Tuning a nanobody against an Agromyces siderophore-interacting protein

A tryptophan sits on a beta strand of this Agromyces siderophore-interacting protein, offering a binder its broad ring amid small hydrophobic side chains, acids and arginines. All the structures and outcomes here come from a model's predictions, and none from an experiment.

The target, possibly one domain of the protein: MRYHAVHEFRVAAEHGDVGRLEAALDPEVAVVVESREPGRSRARVVKGVRDAITVLVHGMAARAGRRIVERSVNGQAGLLVTQDGEATALVNVDFTGSRVSVVWIRVRPDLLRHWNRV

The starting nanobody: QVQLVESGGGSVQAGGSLRLSCAASGSIVSIYTMGWYRQAPGKQRELVAAITSGEFKKYADFVKGRFTISRDNAKNTVYLQMNSLKPEDTAVYYCKAFVDQDADYIGTENYWGQGTQVTVSS

Predicted complex (target, then binder):
Amino acid sequence: MRYHAVHEFRVAAEHGDVGRLEAALDPEVAVVVESREPGRSRARVVKGVRDAITVLVHGMAARAGRRIVERSVNGQAGLLVTQDGEATALVNVDFTGSRVSVVWIRVRPDLLRHWNRV
Amino acid sequence: QVQLVESGGGSVQAGGSLRLSCAASGSIVSIYTMGWYRQAPGKQRELVAAITSGEFKKYADFVKGRFTISRDNAKNTVYLQMNSLKPEDTAVYYCKAFVDQDADYIGTENYWGQGTQVTVSS
């Protein structure tokens, strides 16, 4: 069940499919983008479906060299975002009912500014 | 190499309180979001509360102000203060943390504690 729902989320995000993302996201969804930069709060939090879709499409939709790989980590489905074969972000999701209620994103430090520019 | 150890579970009457703690130890380069999940028999593990390194907190809808998550970054420890407990809160509570062990790699690992039982009697 969870792997299927994560797969549907991945497909919607990778295609930049606003309608499918809107259907998949909980109305109170939060997208949390973190990086390991020392000394500063490196978490950006985006709340609500509209703003969440903007961030997710910006960071996850297919573009030249970008791919999303589904990955199981300790029995939980996750998504690895790659650019030209190199890992750039890791995405995990949590659900309320059948809808995604939190998207947890950890990004490579040099790419945090990119994820924060929406 | 990374261990999460929960404590503070137990049995309590409805309306009572419990405080859960979870300490992370081992080879840790960075620790990101920490959180609490729960699993009742026959159900999927579900998010209860999470807290980022930047102190953003997310609670599940069923919490309704009854629980408070906090963290002590110096001790790599996350807490869950559980008040006004109800029988439907009965579950095994698990700690989760997103952790980097390697400076040259983004955190691909999430770690789970062993779980601590919370039982709320009517």

Numbering runs sequentially along each chain, with no antibody scheme. The tryptophan is target Trp104, initially touched by all three of the nanobody's binding loops, CDR1 to CDR3. Each candidate modifies the incumbent, the best design so far, and is compared with it.

The first candidate is Phe98Pro + Asp102Tyr + Tyr105Ile, all in CDR3. Phe98 lies against target Asn92, Trp104 and Arg106, Asp102 grazes target Arg36, and Tyr105 hydrogen-bonds to that arginine through its backbone. It ranks far worse. The model finds no placement it trusts, so there are no new contacts to read, though proline may distort the loop.

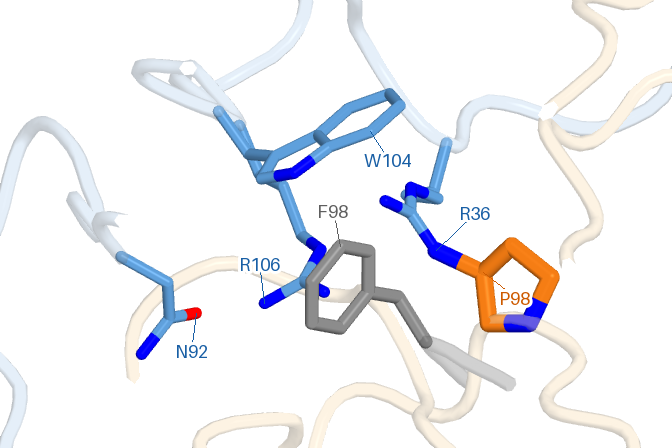
Phe98Pro near target Arg36, Asn92, Trp104 and Arg106, with the old side chain gray, the new one orange and target residues blue. The close-ups each come from a single predicted structure, whose polar contacts are dashed; only those that persist from model to model count as bonds in the text.

Tyr32Trp + Phe56Met + Tyr105Val spans all three loops. In CDR1, Tyr32 touches target Glu34, Ser35, Arg36 and Arg106; in CDR2, Phe56 covers target Val32, Val45 and Lys47; Tyr105 has its bond to Arg36. Predicted binding falls sharply. Trp32 keeps the same neighbors, but Met56 slides toward target Ala43 and Arg44, and Val105 has no stable partner. Losing either ring could be responsible.

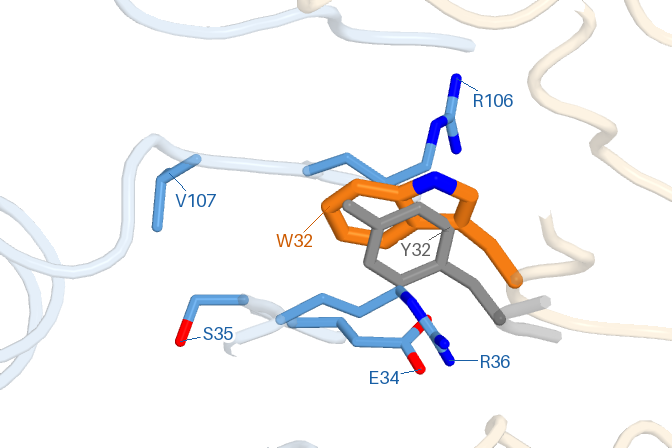
Tyr32Trp beside target Glu34, Ser35, Arg36 and Arg106.

Next comes Ile106Asp + Asn110Trp, in CDR3. Ile106 rests on target residues 87 to 89 and Arg108, while Asn110 touches target Val73 and hydrogen-bonds to Asn74 and Gln76. This candidate ranks better and becomes the incumbent. Trp110 keeps the backbone bond to Asn74 and spreads across target Val73, Gln76, Leu90 and Asn92, probably covering surface an asparagine cannot. Asp106 only brushes target Ala87, and binder Tyr105 moves onto Ala87 and Thr88, so either substitution may contribute.

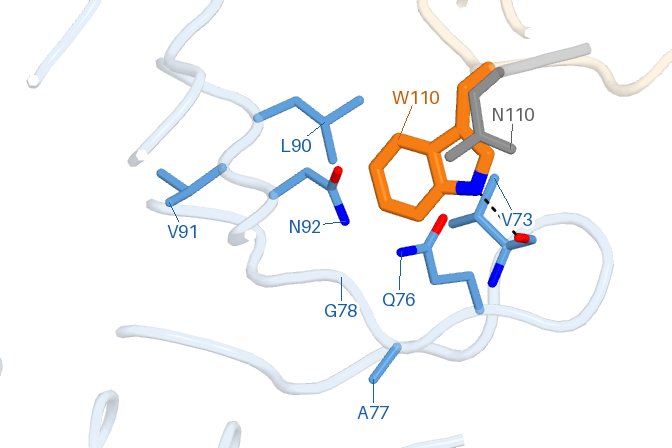
Asn110Trp among target Val73, Gln76, Leu90 and Asn92.

In Phe56Trp + Gln101Lys, the outgoing phenylalanine contacts target Ala30, Val32, Val45 and Lys47, while CDR3's Gln101 has no lasting contact. The pair is predicted to boost binding, and both are carried forward. Trp56 holds the same mostly hydrophobic patch and also reaches target Trp104. Lys101 finds no partner, making the larger ring the likelier cause.

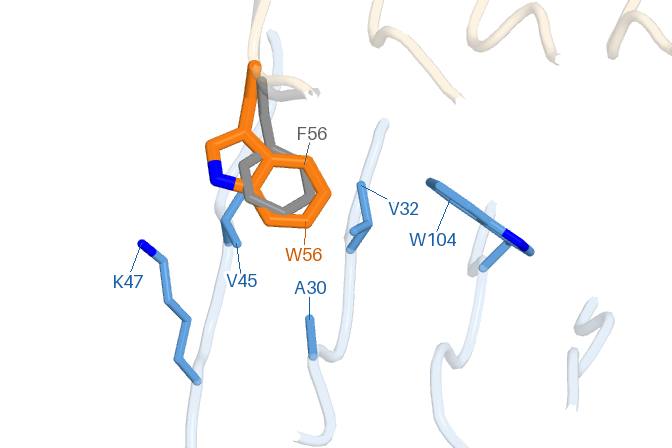
Phe56Trp with target Ala30, Val32, Val45, Lys47 and Trp104.

Asp102Ser + Ala103Tyr + Tyr105Trp returns to CDR3. Asp102 skims target Arg36, and Ala103 bonds to it through the backbone. Tyr105 now lies along target residues 87 to 89 and 106 to 108, with hydrogen bonds to their strands' backbone. The result ranks better and takes over as incumbent. Ser102 assumes the bond to Arg36, Tyr103 hardly touches it, and Trp105 extends its packing to target Leu90 and Pro109. The binder's framework also gains hydrogen bonds, from Arg45, Glu46 and Leu47 to target Arg2, Gly97 and Phe95 respectively. The wider ring may help seat the whole nanobody, though the three substitutions share the credit.

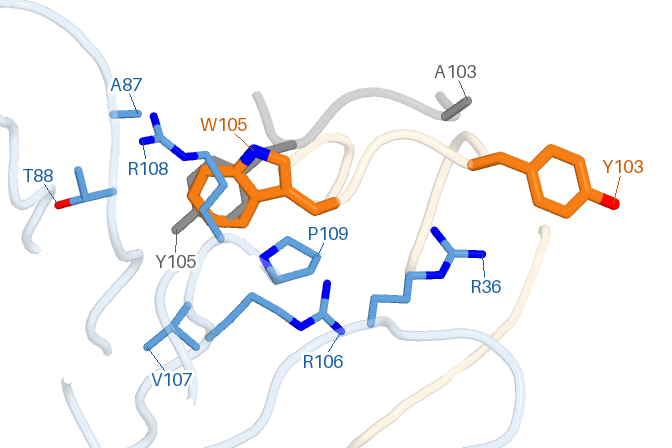
Tyr105Trp and Ala103Tyr with target Arg36, Ala87, Thr88 and Arg106 through Pro109.

Tyr32Arg + Ser102Thr replaces a tyrosine now touching only target Glu34 and the serine bonded to target Arg36. The ranking is essentially unchanged, so the incumbent stays. Arg32 forms a salt bridge with Glu34 but sits near the like-charged target Arg106, and Thr102 loses the backbone bond. Gains and costs may cancel.

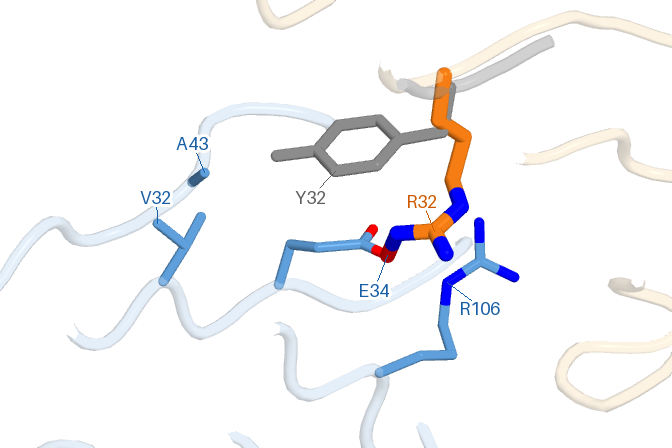
Tyr32Arg near target Glu34 and Arg106.

Phe98Met + Thr108Asn + Glu109Asp alters CDR3, where Phe98 now leans on target Arg106, Thr108 grazes Leu90 and Arg106, and Glu109 grazes Val73 and Asn74. The candidate is predicted to bind far worse. Met98 still meets Arg106, Asn108 skims target Val73 and Asp109 touches Leu90, but the three recently gained framework bonds vanish. The local contacts do not explain why.

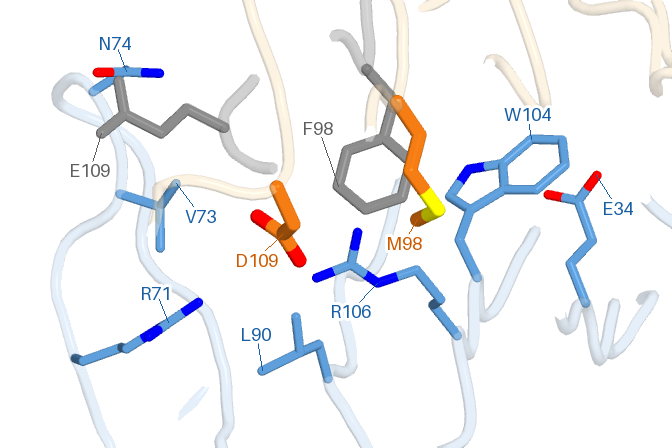
Phe98Met and Glu109Asp with target Val73, Asn74, Leu90 and Arg106.

Phe98Leu + Tyr111Asn pairs that same phenylalanine with a CDR3 tyrosine in faint contact with target Asn74. It ranks much worse. Leu98 keeps target Arg106, Asn111 loses touch, and the same framework bonds go. The old rings may support the loop's shape, but that is a guess.

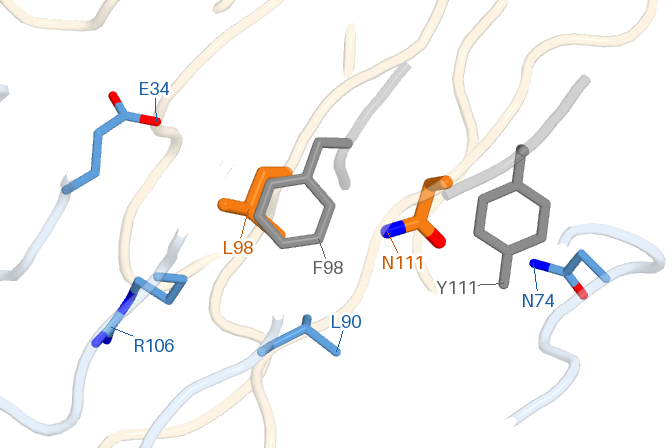
Phe98Leu and Tyr111Asn with target Glu34, Asn74, Leu90 and Arg106.

Lys58Arg + Trp105Pro changes a CDR2 lysine that bonds to the backbone of target Glu28 and touches Val102, along with the tryptophan spanning target Ala87 to Leu90 and Arg106 to Pro109. Together they are predicted to diminish binding. Arg58 keeps its partners and adds a bond to target Ser101, but Pro105 merely brushes Arg108. The lost packing probably outweighs that bond.

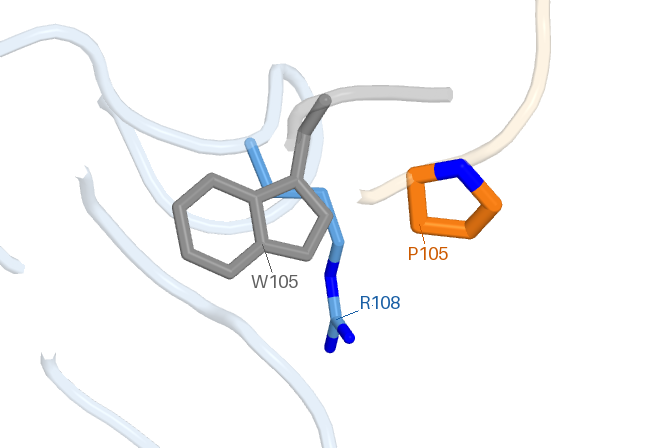
Trp105Pro near target Arg108, with the old binder superimposed on the new pose.

Lys96Thr + Phe98Trp + Trp105Ser involves CDR3's Lys96, which hydrogen-bonds to target Gln76 and Asn92 and forms a salt bridge with Asp94. Phe98 sits on target Arg106, and Trp105 on its two strands. This one ranks far worse. Trp98 adds target Leu90 and Asn92, but Thr96 reaches nothing consistently and Ser105 retains only Arg108. Both are probably too short for the roles they inherit.

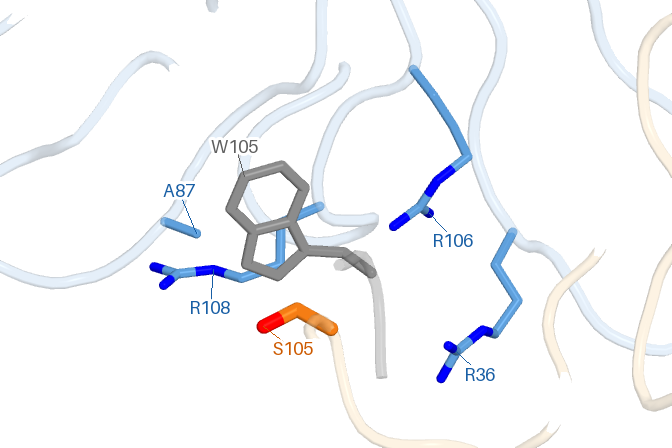
Trp105Ser with target Arg36, Ala87, Arg106 and Arg108, the old binder overlaid on the new pose.

Lys58Arg + Asp100Ser + Trp105Pro repeats the earlier pair, at the Glu28 bond and the two-strand patch, and also replaces a CDR3 aspartate that forms salt bridges with target Arg36 and Arg106. It is predicted to bind far worse, and the pose shifts. Arg58 again adds target Ser101 and Pro105 keeps some packing, but Ser100 scarcely reaches Arg106. The steeper fall than with the pair alone suggests that a negative charge between these arginines matters.

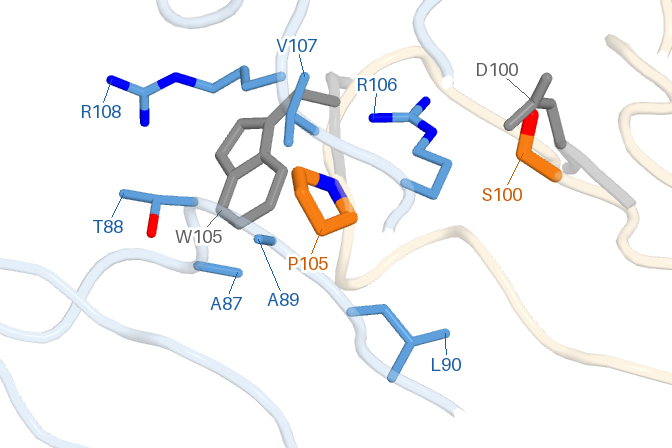
Trp105Pro and Asp100Ser with target Ala87 to Leu90 and Arg106 to Arg108, the old binder overlaid on the new pose.

Phe98Tyr + Tyr103Met swaps the ring on target Arg106 and the one skimming target Arg36. The candidate ranks about level with the incumbent, which remains. Both new residues make the same contacts as the old, so the added hydroxyl and the lost ring seem to matter little.

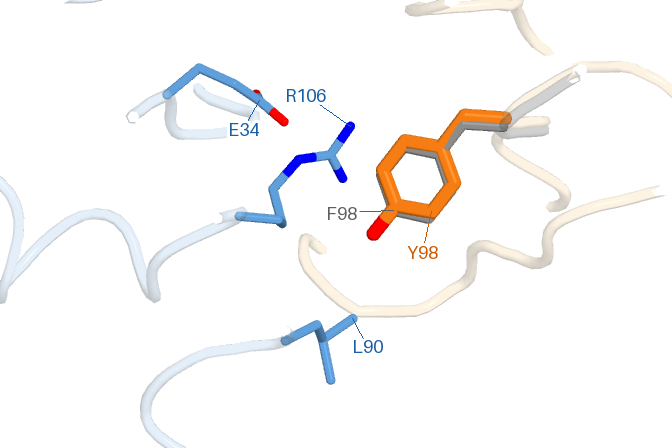
Phe98Tyr beside target Glu34, Leu90 and Arg106.

Trp105Tyr + Trp110Asp replaces both CDR3 tryptophans, one on the two-strand patch and the other on target Val73 and Asn92, with a backbone bond to Asn74. Predicted binding is greatly diminished. Tyr105 covers most of its patch, missing target Pro109, while Asp110 keeps only the backbone bond. A small, charged group is probably a poor cover for Val73, although the tyrosine may cost something too.

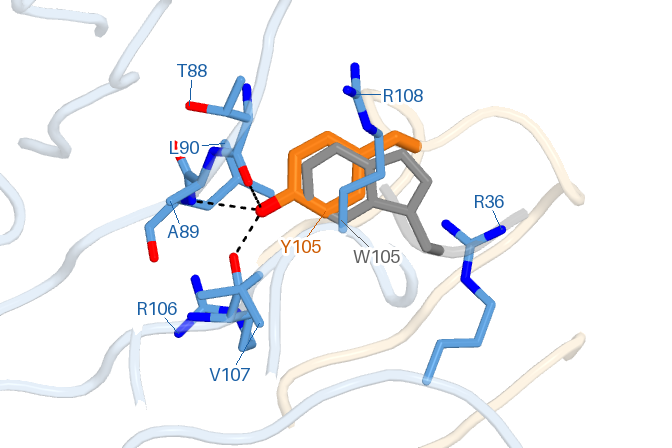
Trp105Tyr with target Thr88 to Leu90 and Arg106 to Arg108.

With Thr33Phe + Tyr103Gln, the outgoing residues are a CDR1 threonine against target Trp104 and the tyrosine at the edge of target Arg36. Predicted binding hardly moves, and neither is kept. Phe33 also rests on Trp104, and Gln103 stays peripheral. Extra bulk here apparently earns nothing.

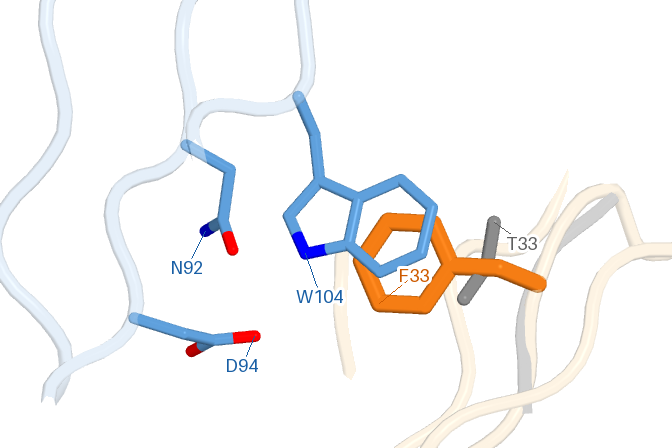
Thr33Phe with target Asn92, Asp94 and Trp104.

Ser30Asn + Tyr103Arg alters two neighbors of target Arg36: CDR1's Ser30 hydrogen-bonds to it, and Tyr103 grazes it. The combination ranks worse. Asn30 bonds to target Ser41 instead, Arg103 makes a backbone bond to Arg36, and the three framework bonds are lost. Placing one arginine beside another may be unfavorable, but neither substitution is tested alone.

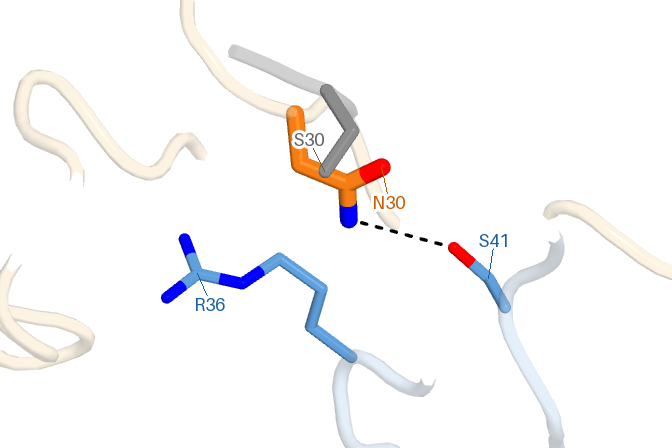
Ser30Asn with target Arg36 and Ser41, the old binder superimposed on the new pose.

Tyr32Phe + Trp56Tyr + Trp105Tyr exchanges three rings, which respectively touch target Glu34, the patch from Val32 to Trp104, and the two strands. It is predicted to bind much worse. Phe32 adds target Arg36 and Arg106, but Tyr56 gives up Ala30 and Trp104, and Tyr105 makes no dependable contact. Both tryptophan sites seem to reward the larger ring.

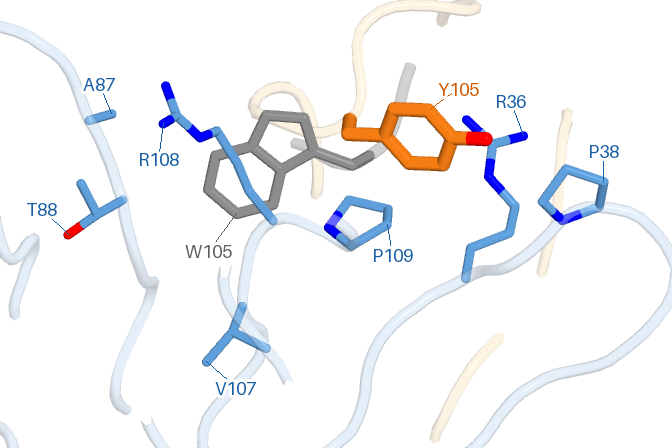
Trp105Tyr with target Arg36, Ala87, Thr88 and Val107 to Pro109.

Lys96Arg + Tyr103Trp enlarges the lysine bonded to target Gln76, Asn92 and Asp94 and the tyrosine near target Arg36. This ranks far worse. Arg96 keeps all those partners and Trp103 engages Arg36 more closely, yet the framework loses its hold on target Met1, Arg2 and Gly97. The added bulk may tilt the binder, though the local contacts show no fault.

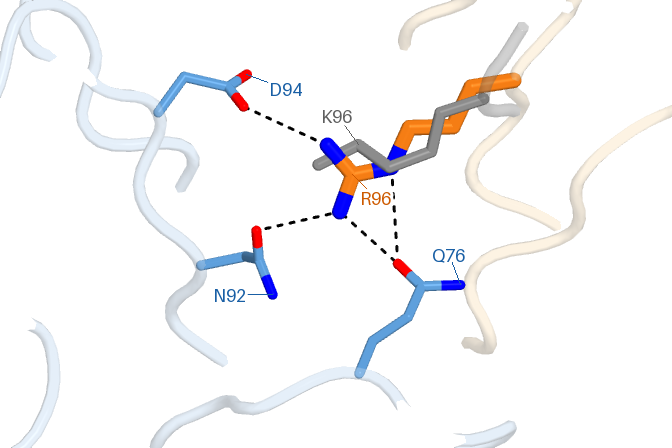
Lys96Arg with target Gln76, Asn92 and Asp94.

Tyr32Phe + Phe98Leu + Glu109Pro changes the residues touching target Glu34, resting on Arg106, and skimming Val73 and Asn74. The set is predicted to diminish binding. Phe32 adds target Ser35 and Arg36, Leu98 keeps Arg106, and Pro109 settles on Val73 and Leu90. However, binder Trp105 loses its backbone bond to Arg106, perhaps because proline constrains the loop.

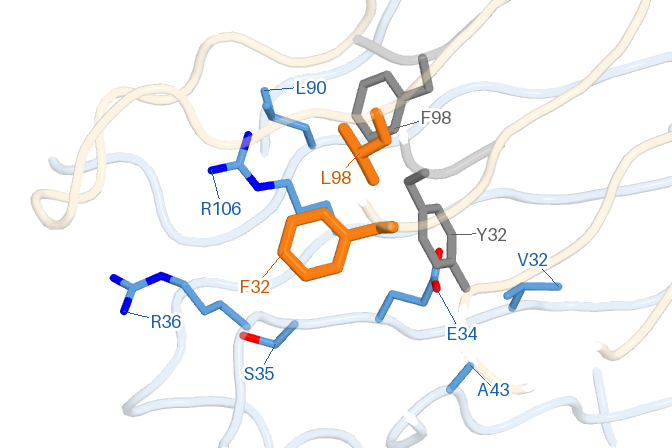
Tyr32Phe and Phe98Leu with target Glu34, Ser35, Arg36, Leu90 and Arg106.

Tyr32Asn + Phe98Asp + Glu109Ser puts small polar residues at those same positions, by target Glu34, Arg106 and Val73. It ranks about the same, leaving the incumbent in place. Asn32 and Ser109 make only glancing contacts, and Asp98 sits near the like-charged Glu34. The contacts do not explain this tolerance, but evidently neither ring is indispensable.

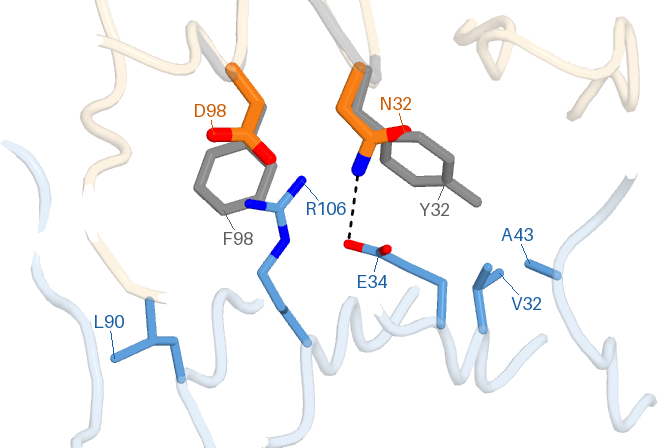
Tyr32Asn and Phe98Asp with target Val32, Glu34, Leu90 and Arg106.

The best design is therefore the fifth candidate, carrying Phe56Trp + Gln101Lys + Asp102Ser + Ala103Tyr + Tyr105Trp + Ile106Asp + Asn110Trp. It ranks far better than the start, and the model is confident in its interface.

Its sequence: QVQLVESGGGSVQAGGSLRLSCAASGSIVSIYTMGWYRQAPGKQRELVAAITSGEWKKYADFVKGRFTISRDNAKNTVYLQMNSLKPEDTAVYYCKAFVDKSYDWDGTEWYWGQGTQVTVSS

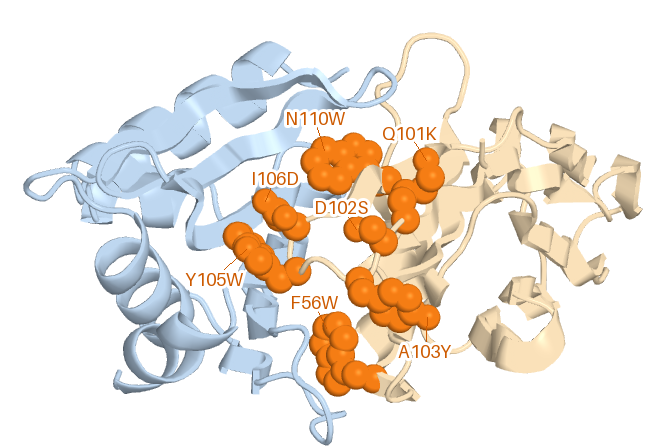
The final complex, with the target pale blue, the binder pale orange and side chains that differ from the start as orange spheres.

For this target, the predictions favor broad aromatic cover at three binder positions: Trp56 over target Ala30, Val32, Val45 and Trp104; Trp105 across the Ala87 and Arg106 strands; and Trp110 on Val73 and Asn92. Each arrived with other substitutions, but every candidate that replaces one ranks worse. They also favor complementary charge, with binder Asp100 between target Arg36 and Arg106, and binder Lys96 reaching target Asp94, Gln76 and Asn92.

Binder positions 32, 33, 98 and 103 accept some changes without gain, though the result depends on the residue and its companions. The things to avoid are shrinking the tryptophans, removing the paired charges, and adding local contacts at the expense of the framework bonds from binder residues 45 to 47, whose loss repeatedly accompanies weaker predicted binding.